# Reading side-chain replacements in a nanobody against a C_GCAxxG_C_C family protein

A glycine sits between two leucines where a helix of the target, a C_GCAxxG_C_C family protein, gives way to a loop. With no side chain, it leaves the backbone open to a binder's approach.

Target sequence: MGQNNDVCQECLRYYNSGKTGGLNCAESTLKGVATYLGLESDAIYRIATPFGGGLARNGYLCGSLAAGLMLIGLKYGRTSPDQERKVANDQADLLLKKFMAEYGTINCRELTGIDLKDPTQVKEKKQQVHETVCRPLVANVCRWVTEILSAE

Starting nanobody (VHH): QVQLVESGGGLVQAGGSLRLSCAASGRTSFPAVVAWFRRAPGKEREFVAAINLVLGLTYYTDSVKGRFTISRDHAKNTVSLQMNSLRPEDTAVYYCAAKSKGSSTVSSYSSWGQGTRVTVSA

All structures and outcomes here are computed, with no assay behind them. Numbering runs sequentially along each chain and follows no antibody scheme.

The starting design serves as the running best. Its CDR1 touches target Gly38, its CDR2 lies against target Leu37, Leu39 and Leu149, and its CDR3 reaches target Tyr36 and Glu40.

## L55V and S107M

If the binder is given L55V and S107M, it is predicted to bind the target worse. In CDR2, Leu55 rests against target Leu39 and Leu149, while Ser107 in CDR3 only grazes target Glu40. The variant has no reliable docked structure. Valine may be too short to reach the leucines, but the larger methionine could also be responsible.

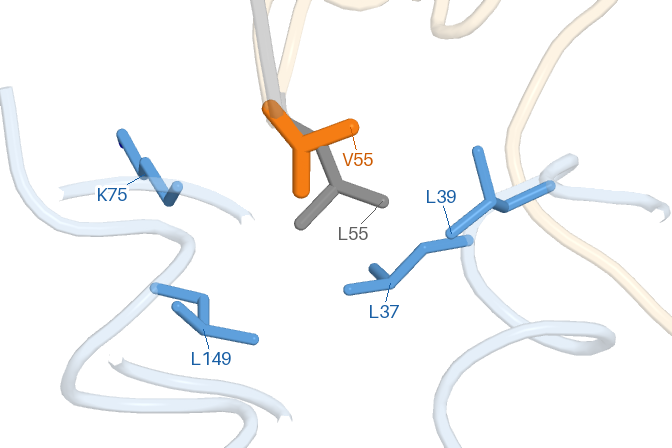
L55V is shown beside target Leu37, Leu39, Lys75 and Leu149, with the old side chain gray, the new one orange and target residues blue. The close-ups each come from a single predicted structure, whose polar contacts are dashed; the text counts only contacts that most of the models share.

## K101H and V106I

The variant with K101H and V106I behaves as a compromised binder in the prediction. Both positions lie in CDR3, where Lys101 brushes target Gln3, Tyr36, Leu37 and Ser150, and Val106 just reaches target Glu40. Histidine lacks lysine's flexible reach and isoleucine adds bulk, but with the new placement uncertain, these light contacts do not explain the loss.

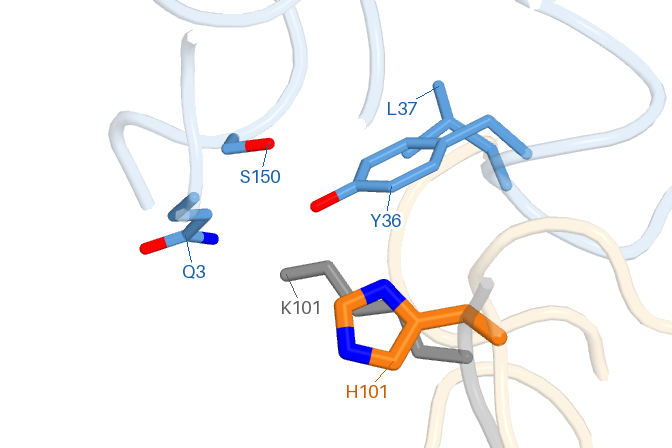
K101H is shown with target Gln3, Tyr36, Leu37 and Ser150.

## S104E

The S104E change seems to do little to predicted binding. Ser104 in CDR3 lightly touches target Glu10, Arg13, Tyr14 and Thr35. Glutamate brings a like charge close to Glu10, a repulsion that nearby Arg13 may offset. The replacement is not kept.

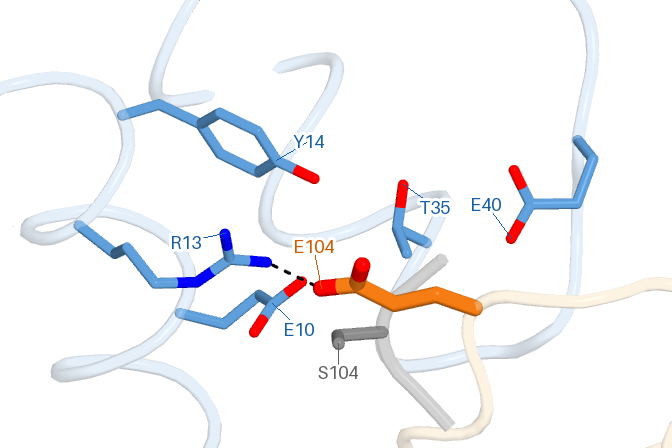
S104E is shown with target Glu10, Arg13, Tyr14 and Thr35.

## V33F and V54S

Following V33F and V54S, the modelled complex shows greatly impaired binding. Val33 in CDR1 sits against target Gly38. Val54 in CDR2 contacts target Leu37 and Leu149, and its backbone hydrogen-bonds to target Lys75. No dependable arrangement emerges for the variant. Phenylalanine may crowd the close approach to the glycine, while serine may give up useful nonpolar contact.

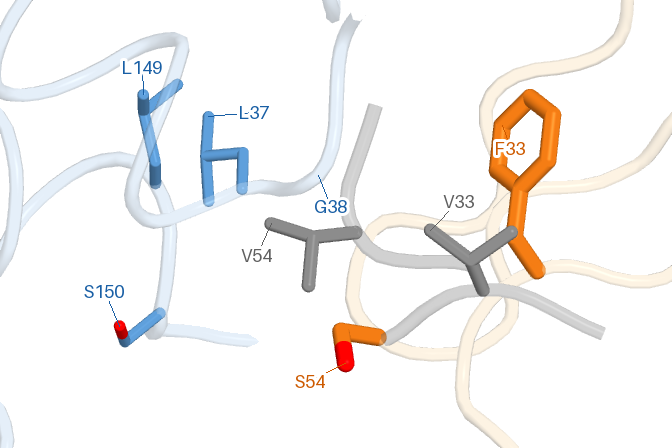
V54S and V33F are shown with target Leu37, Gly38, Leu149 and Ser150.

## K99Y and S107P

Given K99Y and S107P, the binder is expected to bind worse. Tyrosine cannot reproduce the salt bridge from CDR3 Lys99 to target Glu40. Proline restricts the backbone at position 107, where serine skims the same glutamate. Either could matter, and the variant's contacts are too uncertain to separate them.

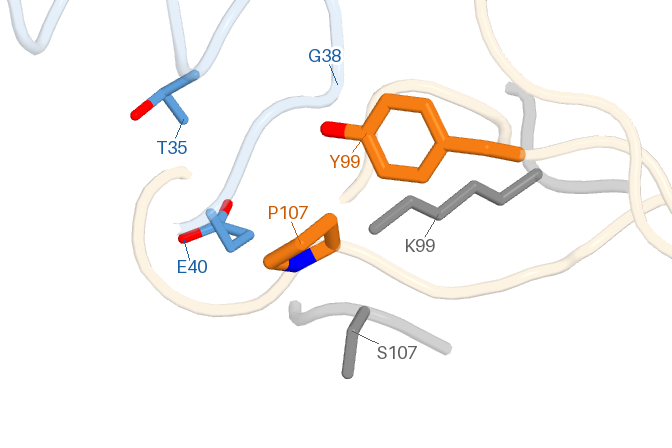
K99Y and S107P are shown with target Thr35, Gly38 and Glu40.

## L55F

Variant L55F is predicted to be about equivalent to the running best. The ring keeps leucine's contacts with target Leu39 and Leu149 and adds Leu37, Leu74 and Lys75. Binder Asn52 also gains a hydrogen bond to the backbone of target Gly38.

However, binder Val54 loses its contact with target Leu37 and its backbone hydrogen bond to Lys75. Gains and losses may cancel, and the starting design remains the running best.

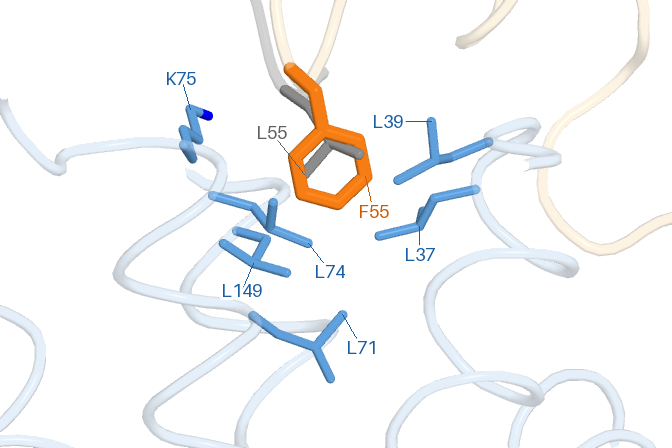
L55F is shown among target Leu37, Leu39, Leu71, Leu74, Lys75 and Leu149.

## L55W and G102L

Together, L55W and G102L seem to hurt predicted binding. Tryptophan may be too large for the place Leu55 occupies beside target Leu39 and Leu149. Gly102 in CDR3 forms a backbone-to-backbone hydrogen bond with target Tyr36, and leucine could obstruct that approach or disfavor the loop's shape. The variant cannot be placed reliably, so both explanations stay open.

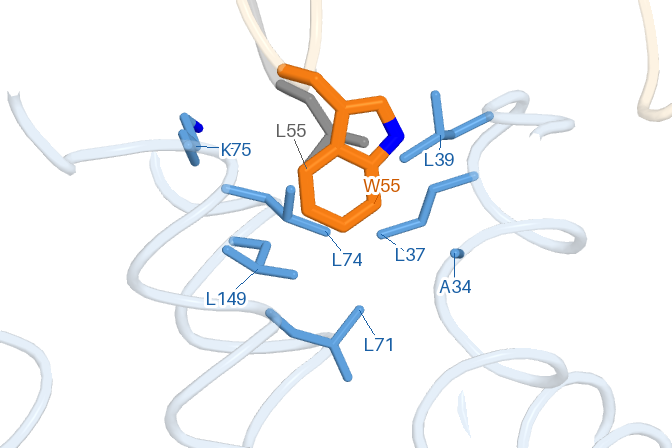
L55W is shown among target Leu37, Leu39, Leu74, Lys75 and Leu149.

## V33Q and S104H

Following V33Q and S104H, the computed complex shows impaired binding. Glutamine puts a longer, polar side chain where Val33 meets target Gly38. Histidine adds a ring where Ser104 lies near target Glu10 and Arg13. The new contacts are unresolved, and neither replacement can be blamed alone.

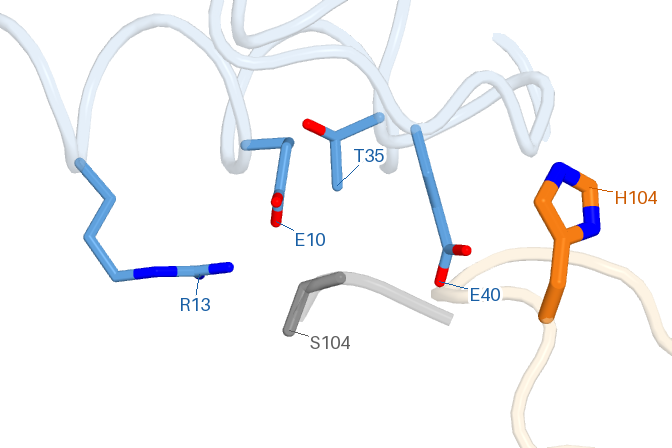
S104H, with the variant laid onto the earlier design's pose, is shown near target Glu10, Arg13, Thr35 and Glu40.

## V33F and T105S

If the binder carries V33F and T105S, it is predicted to bind worse. Thr105 in CDR3 has no lasting target contact, so suspicion falls on the ring replacing Val33 against target Gly38. A need for a compact residue would fit every variant at position 33, though none isolates it and none gives a trustworthy docked structure.

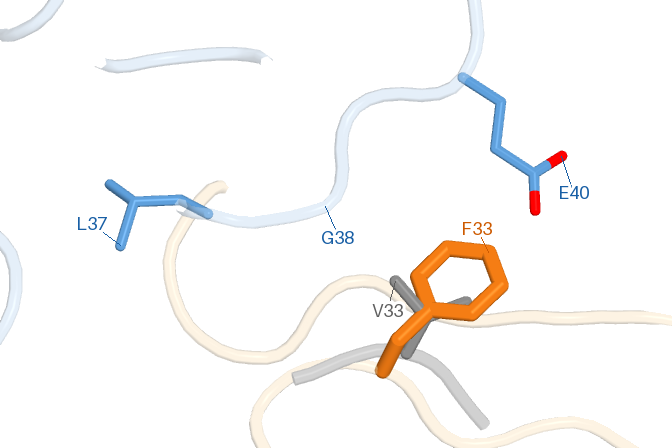
V33F is shown with target Leu37, Gly38 and Glu40.

## N52Y and S104Y

The variant with N52Y and S104Y is computed to bind much like the running best. In CDR2, Tyr52 exchanges asparagine's hydrogen bond to the backbone of target Leu37 for packing against Gly38 and Leu39. Binder Tyr104 settles against target Glu10 and Arg13, while binder Leu55 gains contact with target Leu37 and binder Lys101 with target Tyr36. The added packing may only repay the lost bond, and neither replacement is kept.

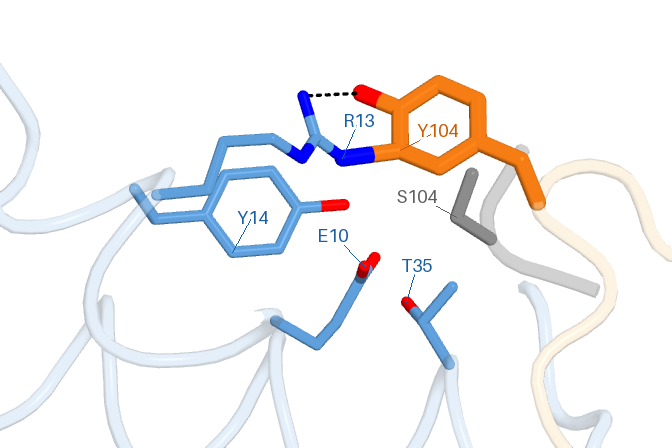
S104Y is shown with target Glu10, Arg13, Tyr14 and Thr35.

## N52H

The N52H change appears to hurt modelled binding. It removes the amide that hydrogen-bonds to the backbone of target Leu37, and no clear binding geometry remains. Histidine may match neither asparagine's bonding geometry nor the packing that tyrosine offers in the preceding pair.

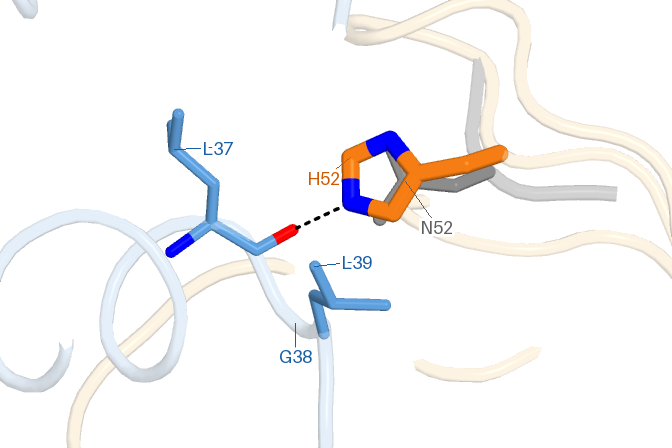
N52H is shown with target Leu37, Gly38 and Leu39.

## L55F and S103P

Following L55F and S103P, the complex shows improved predicted binding, and this variant becomes the running best. Phe55 again extends from target Leu39 and Leu149 to Leu37, Leu74 and Lys75. In CDR3, Pro103 rests on target Tyr36, whereas serine has no steady partner.

Binder Lys101 now lies against target Tyr36 and Leu37, and binder Asn52 adds a hydrogen bond to the Gly38 backbone. Binder Val54 loses its bond to target Lys75 and its contact with Leu149. Since L55F alone makes little difference, the gain points to proline, at least alongside Phe55. It may hold CDR3 in a shape suited to the end of the helix.

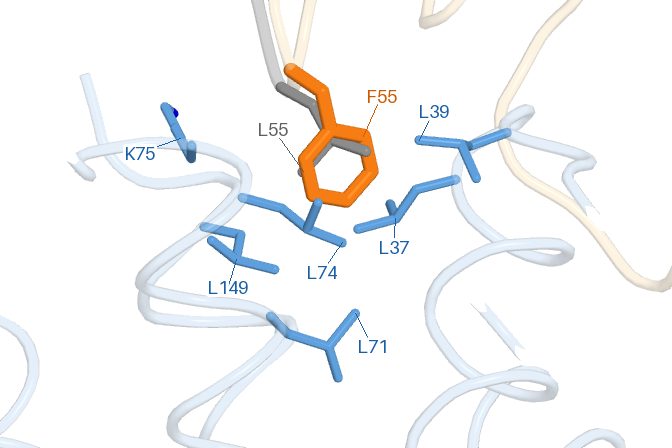
L55F is shown with target Leu37, Leu39, Leu71, Leu74, Lys75 and Leu149.

## P103R

Given P103R, the running best is expected to bind worse. Proline's contact with target Tyr36 disappears, arginine merely grazes target Glu40, and the binder shifts. Binder Lys101 loses its contact with target Leu37 and a hydrogen bond to Ser150, and binder Gly102 loses its backbone bond to Tyr36. This fits the idea that proline positions its neighbors, and Pro103 stays.

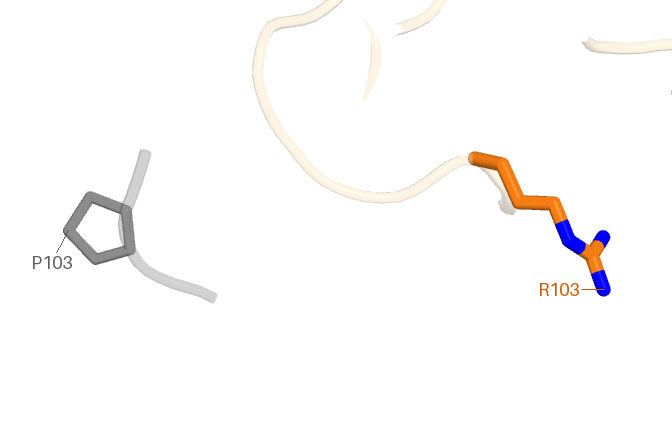
P103R is shown with the old binder laid onto the new pose and no target residue close enough to draw.

## L57F and S100F

The L57F and S100F pair seems to help in the prediction, and both are carried forward. In CDR2, Leu57 touches target Leu39, while Phe57 also reaches Leu74. Position 100 in CDR3 has no steady target contact before or after, and binder Pro103 loosens from target Tyr36. Wider coverage of the nonpolar patch is a plausible cause, though an indirect effect of Phe100 cannot be excluded.

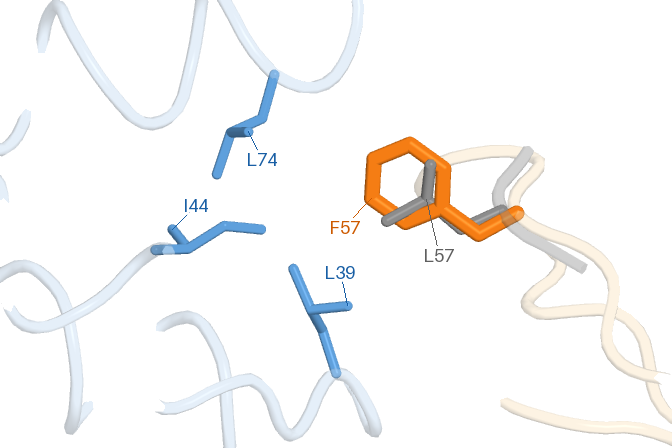
L57F is shown with target Leu39, Ile44 and Leu74.

## N52D and P103E

Following N52D and P103E, predicted binding is severely impaired. In the running best, Asn52 hydrogen-bonds to the backbone of target Leu37 and Gly38, and Pro103 lightly touches target Glu10 and Tyr36. Aspartate lacks asparagine's hydrogen-bond donor, while glutamate removes proline's constraint and may repel Glu10. Both are inferences, as the variant has no convincing placement.

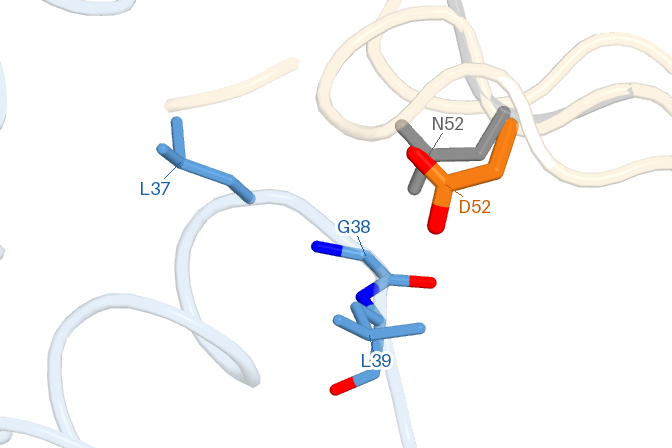
N52D, with the variant laid onto the earlier design's pose, is shown with target Leu37, Gly38 and Leu39.

## P31I

Variant P31I is predicted to be an improved binder and becomes the running best. Neither proline nor isoleucine at this CDR1 position holds a steady target contact, but neighboring binder Phe30 now rests on target Gln3. Removing proline may free the loop to make that approach.

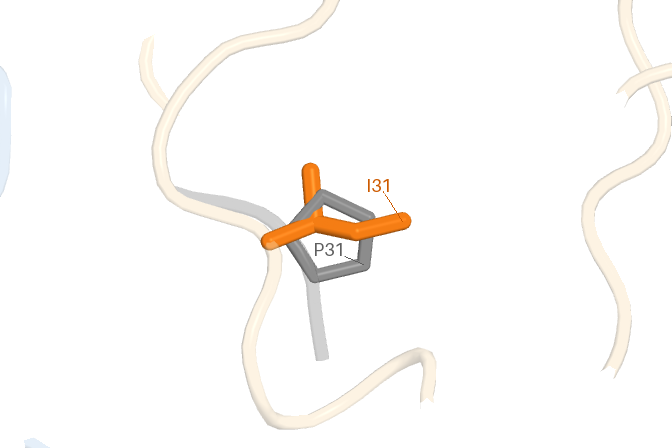
P31I is shown with no target residue close enough to draw.

## The resulting design

The overall best carries P31I, L55F, L57F, S100F and S103P, and its predicted binding is far better than that of the start.

Final sequence: QVQLVESGGGLVQAGGSLRLSCAASGRTSFIAVVAWFRRAPGKEREFVAAINLVFGFTYYTDSVKGRFTISRDHAKNTVSLQMNSLRPEDTAVYYCAAKFKGPSTVSSYSSWGQGTRVTVSA

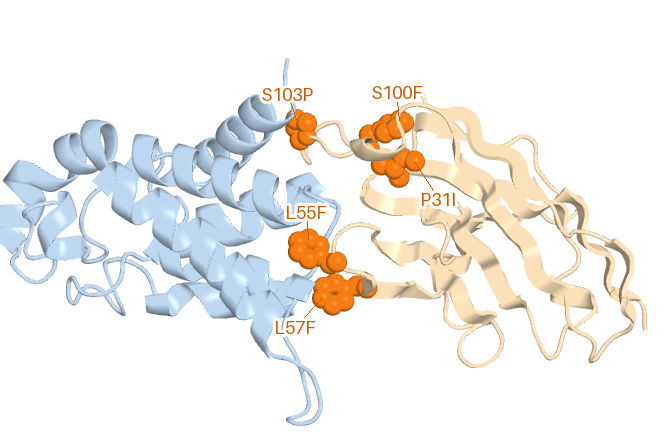
The final complex is shown with the target pale blue, the binder pale orange and side chains that differ from the start as orange spheres.

## What this target wants from a binder

The predictions favor a close fit around target Tyr36 to Leu39. Compact, nonpolar binder residues supply it, with Ala32 and Val54 against target Leu37 and Val33 against Gly38, while the amide of binder Asn52 bonds to the backbone there. Beside them, binder Phe55 and Phe57 spread aromatic rings across target Leu37, Leu39, Ile44, Leu74, Lys75 and Leu149.

In CDR3, the favored design lays Lys101 along target Tyr36 and Leu37, keeps Gly102 for its backbone bond and has proline at 103. Its small, polar Ser104 hydrogen-bonds to target Glu10, Arg13 and Tyr14, although that position tolerates some variation. Loop shape appears to matter in CDR1 too, where isoleucine is preferred to proline at 31.

The predictions argue against histidine at binder position 52 and arginine at 103. With less certainty, because the replacements come in pairs, they also discourage larger residues at 33 or 102, serine at 54, valine or tryptophan at 55, and acidic side chains at 52 or 103.